# Reading a nanobody interface, mutation by mutation

The target is a SLAP domain-containing protein from Bacillaceae, possibly a single domain of it.

Target sequence: MQQLQFEASWQKSLSAKDRDLIETIFNETRYSGDFPVVFSSIREAINYKKDLLITVLVHNFSSSPLTFENIRLVYLNGQDVLADYTFTLPALIIPPYTSMPWTLIFPEGSYTAATSPLKGRLEIHD

Its site consists mostly of loops, including S63 to P65 and a proline-rich stretch from P90 to P96, alongside strand residues such as Q3, Q5 and M100.

Starting nanobody: QVQLQESGGGLVQAGGSLRLSCAASGSISSFKIVGWYRQAPGKQREFVAISGNGKEHYAGSVKGRFTISRDNAKNTVYLQMNSLEPEDTAVYYCNVYVGRKDYWGQGTQVTVSA

Folding the sequences together gives this model.
């Protein structure tokens, strides 16, 4: 059975409103389809450093831990590539059959400054 | 190639404690993910605890009662199990995840009597 968990730093800063939103998204997206790793969008923002912040629920639908070492992630609207960056995230280890929220940071220059769609999706493109 | 040998299983009363050990034949570094899994009769194998990159994660059913630890100098992984319940009865497997492959021990039986 898929479980929702929060990394320790998230537990300290997570508002009740954000927890409720994430739990709702989890309940809507918590079963696997064709892919062992799936990202469900939560929100996007641009911070004061002009980084694009993509917050997703990361689903590990596999029987092995999920880690991120030199993993290319692409943020899409339809077929349009909005962001493309390679990530190494040593703090993120997702247990088997576990979903965890995470914010992926696309630095200035790795994304298009065009109008952000409300429903972009994140994919692994290796 | 990693070979794993569990020990420390047995019969224990509910409310009791047990410590499992897993000796590894290869080097367990801070970058390897090590863990404990369990399988009760008629159930799928489930994760119990994993440790890697200075982080530890527990299944919800054991959080607060079980503690994973390791001694890298001895290439040994431990599972301290406190406040044991009959529902914890299972075969416990040590696991190492490295190079995108899982390596398993033979398992050790833990039986918790009411």
């Amino acid at each position: 059975m898929q479980q929702l968990q929060f990394e320790a730093s998230w537990q300290k800063s997570l508002s009740a409103k954000d927890r409720d939103l994430i739990e709702t998204i989890f309940n809507e997206t918590r079963y696997s389809g064709d892919f062992p790793v799936v990202f469900s969008s939560i929100r996007e923002a641009i911070n004061y450093k002009k980084d694009l912040l993509i917050t997703v629920l990361v689903h590990n639908f596999s029987s092995s831990p999920l880690t991120f070492e030199n993993i290319r992630l692409v943020y899409l609207n339809g077929q349009d590539v909005l962001a493309d960056y390679t990530f190494t995230l040593p703090a993120l280890i997702i247990p088997p059959y576990t979903s965890m929220p995470w914010t992926l940071i696309f630095p200035e220059g790795s994304y298009t400054a065009a109008t952000s769609p409300l429903k972009g999706r994140l994919e692994i493109h290796d | 190639q990693v070979q794993l040998q569990e020990s420390g299983g047995g019969l224990v009363q509910a409310g009791g404690s047990l410590r499992l050990s897993c000796a590894a034949s290869g080097s367990i570094s801070s970058f390897k993910i090590v863990g404990w899994y369990r399988q009760a009769p008629g159930k799928q194998r489930e994760f119990v605890a994993i440790s890697g990159n200075g982080k530890e994660h527990y299944a919800g059913s054991v959080k607060g009662r079980f503690t994973i630890s390791r001694d890298n100098a001895k290439n040994t992984v431990y599972l301290q199990m406190n406040s044991l319940e009959p529902e914890d009865t299972a075969v416990y497997y040590c696991n190492v995840y490295v190079g995108r492959k899982d390596y398993w021990g033979q398992g050790t039986q833990v039986t918790v009597s009411a």

Nothing here comes from an experiment: all structures and effects on binding are computed. Numbering is sequential along each chain, not by an antibody scheme. Each candidate is made from, and compared with, the best design so far, called the parent.

## 1. Y97W

What does Y97W, a larger ring in the binder's CDR3 loop, do?

Result: The candidate scores far below the parent. Y97 rests against target S64 and P65, whereas tryptophan yields no reliably modelled complex. The double ring may be too bulky here.

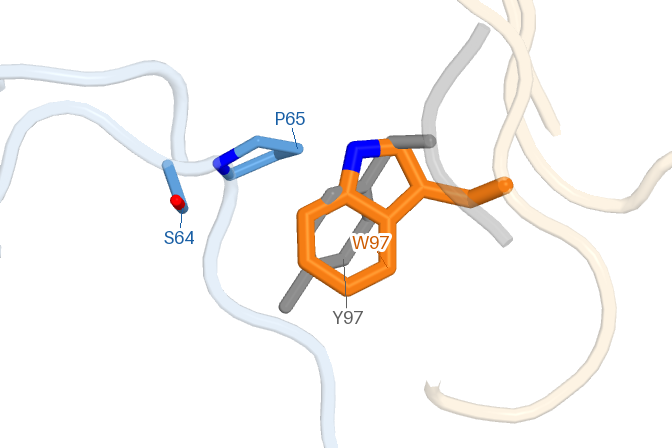
Y97W beside target S64 and P65, with the old side chain gray, the new one orange and target residues blue. Only one of the repeated predictions is pictured each time, with dashes for its possible hydrogen bonds; the discussion ignores those that don't recur across predictions.

## 2. I33V

How does trimming a CDR1 side chain with I33V fare?

Result: It is predicted to be neutral, and the parent stays. Valine keeps isoleucine's contacts with target P65 and I93, so the extra carbon seems dispensable. Binder K32 gains a salt bridge to target E69, without net benefit.

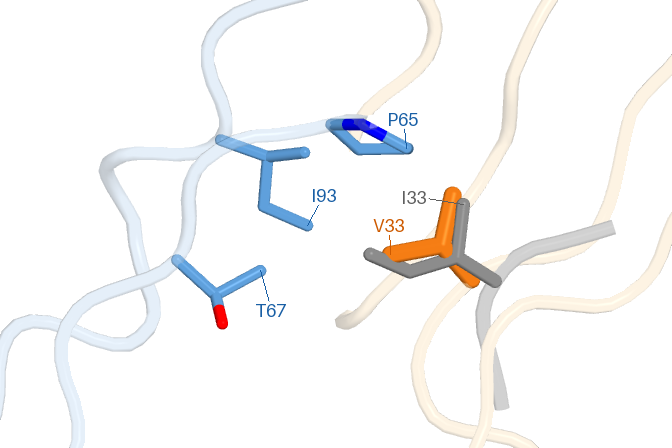
I33V with target P65, T67 and I93.

## 3. G52D

What happens when G52D adds an acid to CDR2?

Result: The mutation is predicted to be strongly deleterious. Glycine only grazes target I93, and with aspartate the binder cannot be placed with confidence. There may be little room for a side chain.

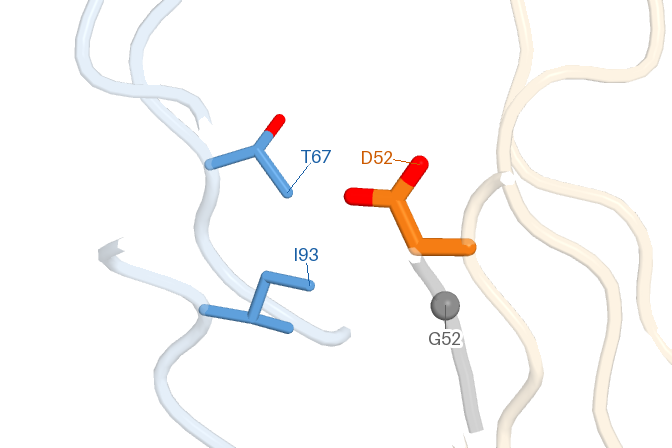
G52D near target T67 and I93.

## 4. N53Y

Does an aromatic ring, N53Y, suit CDR2?

Result: This candidate scores below the parent. Tyrosine still lies against target I93 but gives up asparagine's hydrogen bond to the target P90 backbone. A ring may fit this spot less well than a compact polar group.

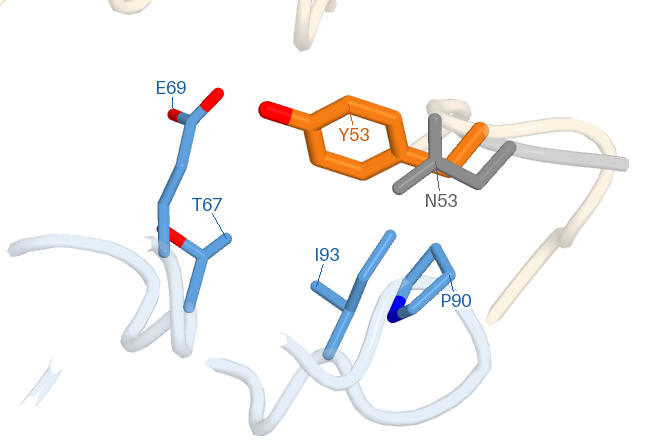
N53Y among target T67, E69, P90 and I93.

## 5. R100L

What follows when R100L makes a charged CDR3 residue hydrophobic?

Result: It scores far below the parent. Arginine only brushes target E69 and I71, yet leucine leaves no dependable binding arrangement. Such faint contacts do not explain so large a drop.

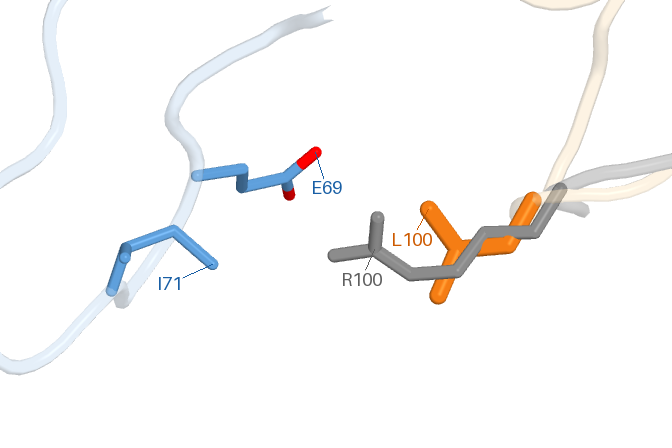
R100L beside target E69 and I71.

## 6. N53M

How does a flexible, nonpolar chain fare in CDR2, with N53M?

Result: The prediction is strongly deleterious. Methionine keeps contact with target I93 and adds T67, while binder K32 pairs with target E69, but the hydrogen bond to target P90 disappears. Added contacts need not make a better design.

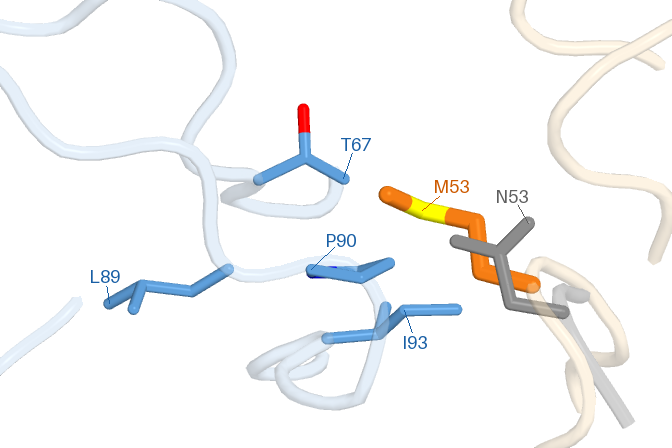
N53M with target T67, L89, P90 and I93.

## 7. G52A

What does a single added methyl group, G52A, do in CDR2?

Result: The candidate scores far below the parent. Alanine presses on target I93, which glycine hardly reaches. Binder Y37 gains a hydrogen bond to the target S63 backbone, and binder R100 a salt bridge to target D126, but binder H57 and Y58 lose their bonds to target I93 and Q5. Together with G52D, this suggests that glycine's smallness or backbone freedom matters.

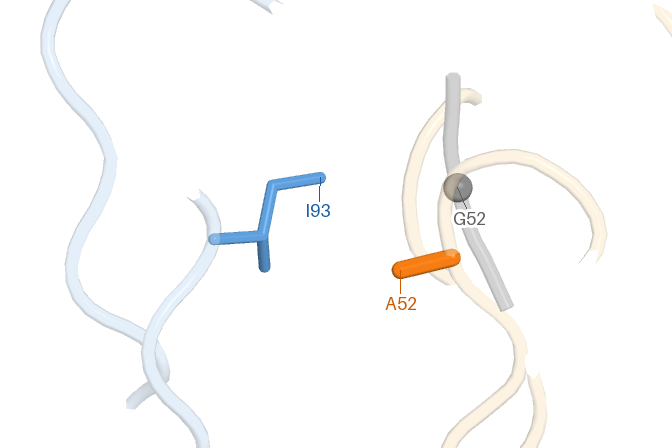
G52A next to target I93.

## 8. K55E

What comes of reversing a CDR2 charge with K55E?

Result: The reversal is predicted to be strongly deleterious. Lysine forms a salt bridge with target E7 and touches target A91; glutamate gives no trustworthy model of the complex. Repulsion between the two acids is a likely cause.

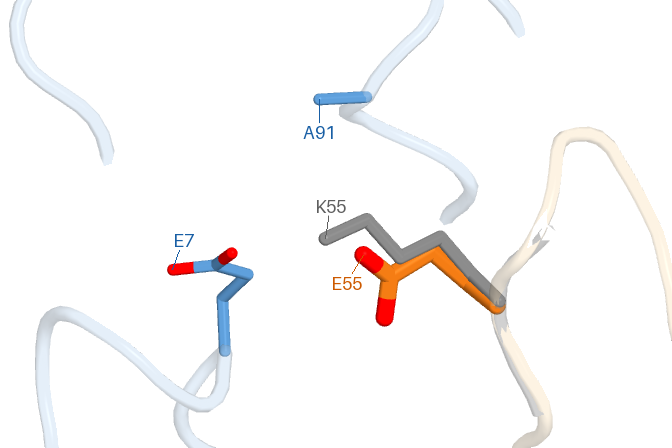
K55E near target E7 and A91.

## 9. R100D

And a charge reversal in CDR3, R100D?

Result: It scores below the parent. Arginine's light touch on target E69 and I71 gives way to no lasting contact, and the binder shifts. Its I33 leaves target I93, and its N53 loses the bond to target P90. Given R100L too, arginine may help orient the binder.

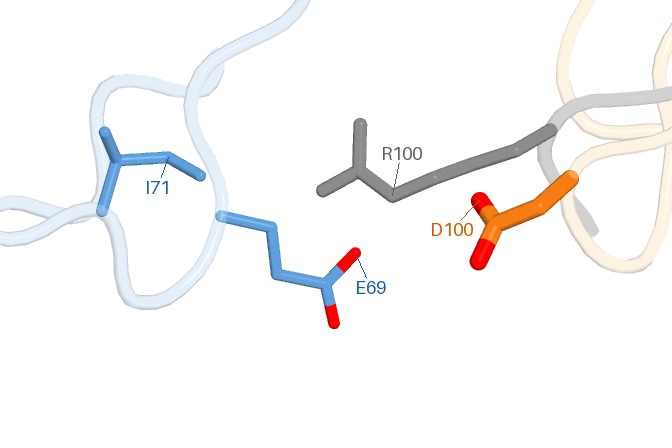
R100D with target E69 and I71.

## 10. N53D

How does N53D, turning a CDR2 amide into an acid, compare?

Result: It scores above the parent and takes its place. Aspartate sits against target P90, without asparagine's hydrogen bond there or its contact with target I93. Binder K55 gains a hydrogen bond to the target A91 backbone. Unlike tyrosine or methionine, a short acid may help position that lysine.

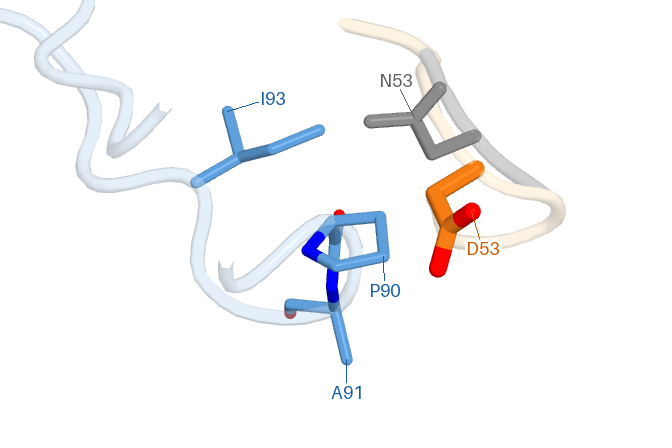
N53D beside target P90, A91 and I93.

## 11. Y97N

What if Y97N replaces the CDR3 ring with a small amide?

Result: The mutation is predicted to be strongly deleterious. Tyrosine covers target S64 and P65, while asparagine makes no consistent target contact, probably because it is too short.

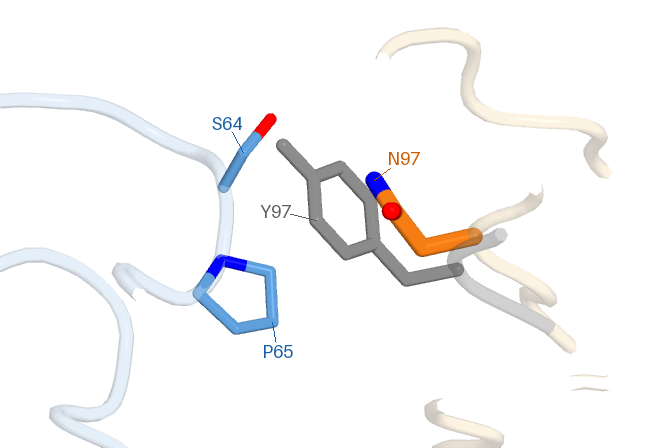
Y97N near target S64 and P65.

## 12. Y97I

How does a branched hydrophobic residue, Y97I, do there?

Result: This candidate scores below the parent. Isoleucine retains target P65 but not S64, and binder D102 loses its hydrogen bond to that serine. A flat ring seems better shaped to span both residues.

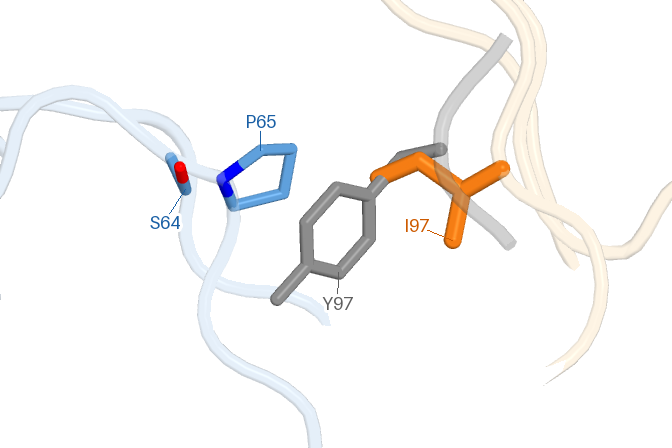
Y97I with target S64 and P65.

## 13. H57Y

What does exchanging rings with H57Y do in CDR2?

Result: It is predicted to be beneficial and joins N53D in the parent. Tyrosine preserves histidine's packing against target P95 and M100, adds E7 and I93, and hydrogen-bonds to E7. Its longer reach and terminal hydroxyl appear to suit this mix of nonpolar and acidic surface.

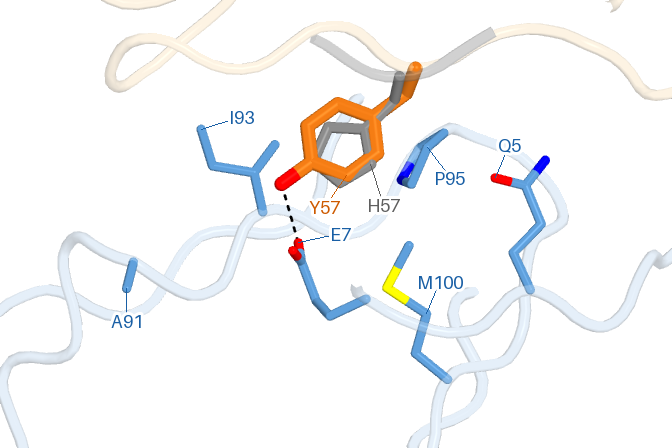
H57Y among target Q5, E7, A91, I93, P95 and M100.

## 14. I50L

Does moving a side-chain branch with I50L matter in CDR2?

Result: The candidate scores level with the parent and is not kept. Both isomers lean on target P65 and P95, suggesting that either hydrophobic shape serves.

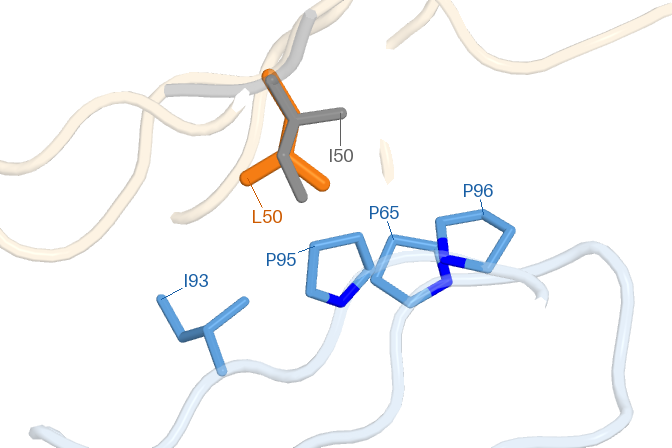
I50L with target P65, I93, P95 and P96.

## 15. A59V

What does added bulk from A59V do at the end of CDR2?

Result: It is predicted to be neutral, so alanine stays. Alanine skims target Q3, and valine only skims Q3 and Q5. Neither side chain can hydrogen-bond to these glutamines.

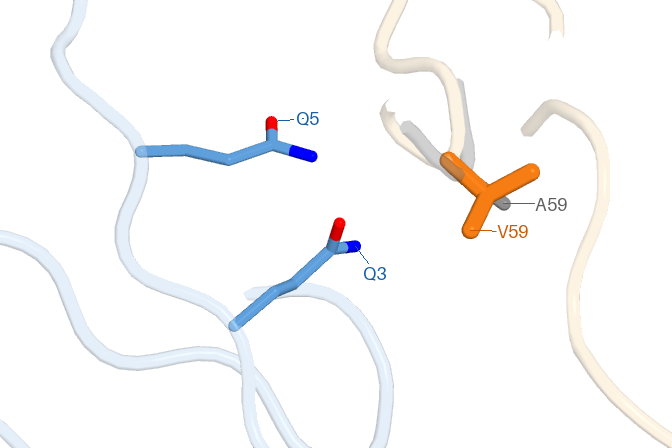
A59V near target Q3 and Q5.

## 16. A59T

What about A59T, which brings a hydroxyl to the same position?

Result: It scores above the parent and is carried forward. Threonine turns a marginal contact with target Q3 into a hydrogen bond, although binder I50 loses touch with target P65. Since similarly sized valine is neutral, the hydroxyl probably supplies the gain.

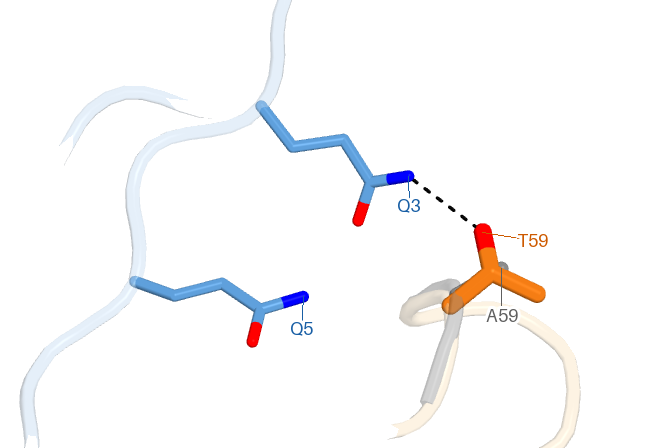
A59T beside target Q3 and Q5.

## 17. Y58F

What happens when Y58F removes a CDR2 hydroxyl?

Result: The mutation is predicted to be neutral and is not adopted. Either residue bonds to target Q5 through its own backbone, which likely explains the tolerance.

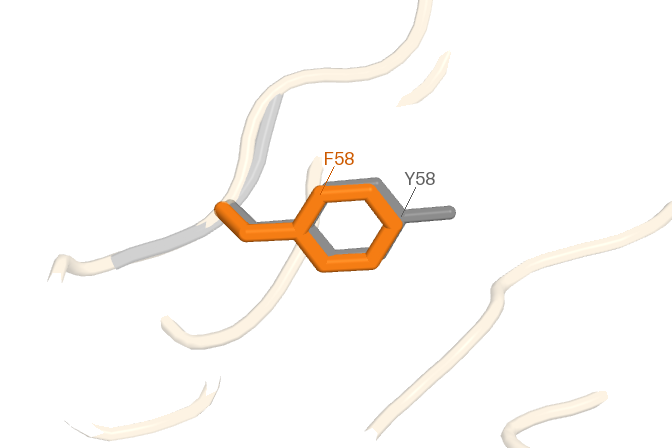
Y58F, with no target residue close enough to be drawn.

## 18. I33V

How does I33V in CDR1 fare in the current parent?

Result: It scores about the same as the parent, which remains. Like isoleucine, valine meets target P65 and I93. Binder K32 gains contact with target T67, while binder K55 loses its bond to target A91 and binder Y57 parts from target E7. These changes have no clear net effect.

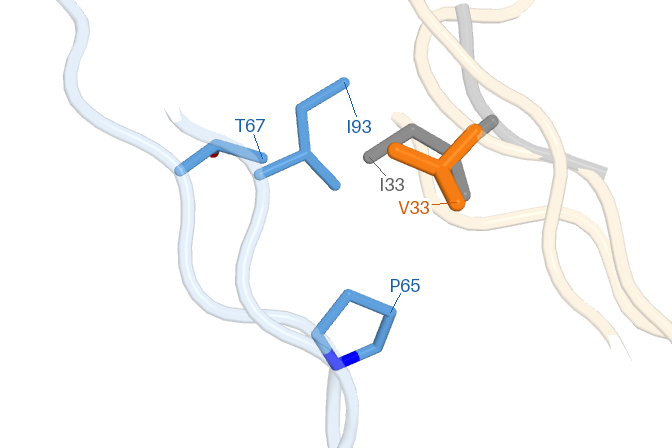
I33V near target P65, T67 and I93.

## 19. Y97F

What does dropping a CDR3 hydroxyl with Y97F do?

Result: The prediction is neutral, and tyrosine is retained. Phenylalanine covers target S64 and P65 just as tyrosine does, pointing to the six-membered ring as the useful feature.

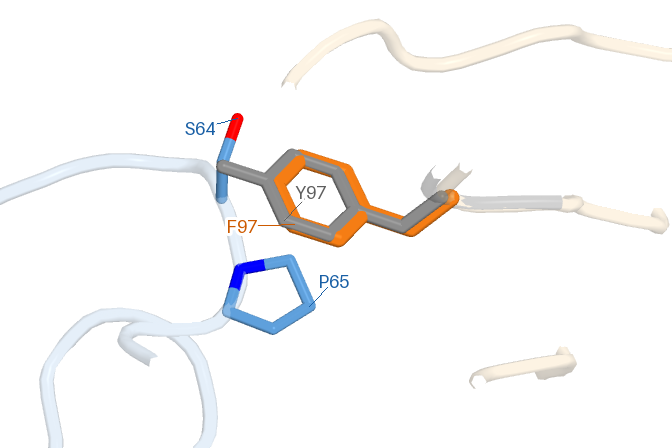
Y97F against target S64 and P65.

## What the predictions favor

The best design carries N53D, H57Y and A59T. It scores far above the starting nanobody, and its interface is predicted with confidence.

Final nanobody: QVQLQESGGGLVQAGGSLRLSCAASGSISSFKIVGWYRQAPGKQREFVAISGDGKEYYTGSVKGRFTISRDNAKNTVYLQMNSLEPEDTAVYYCNVYVGRKDYWGQGTQVTVSA

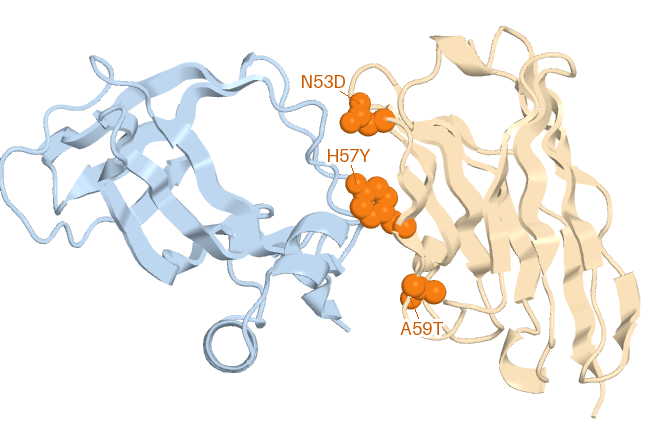
The final complex, with the target pale blue, the binder pale orange and the side chains changed by N53D, H57Y and A59T as orange spheres.

In the binder's CDR2, the predictions favor glycine at 52, a short acid at 53 against target P90, and lysine at 55 paired with target E7. They also favor tyrosine at 57, linking target E7 with the nonpolar I93, P95 and M100, and a small hydroxyl-bearing residue at 59 for target Q3. The backbones of binder Y58 and G60 add hydrogen bonds to target Q5 and Q3.

Around the target's prolines, the modelled interface is largely hydrophobic. Binder position 97 suits tyrosine or phenylalanine, with D102 bonding to target S64, while positions 33 and 50 tolerate similar aliphatic residues. Framework Y37 and F47 cover target P96, though neither is varied here.

The predictions argue against adding a side chain at binder position 52, bulk at 53 or an acid at 55, against enlarging or removing the ring at 97, and against replacing R100 with leucine or aspartate, however slight its contacts look.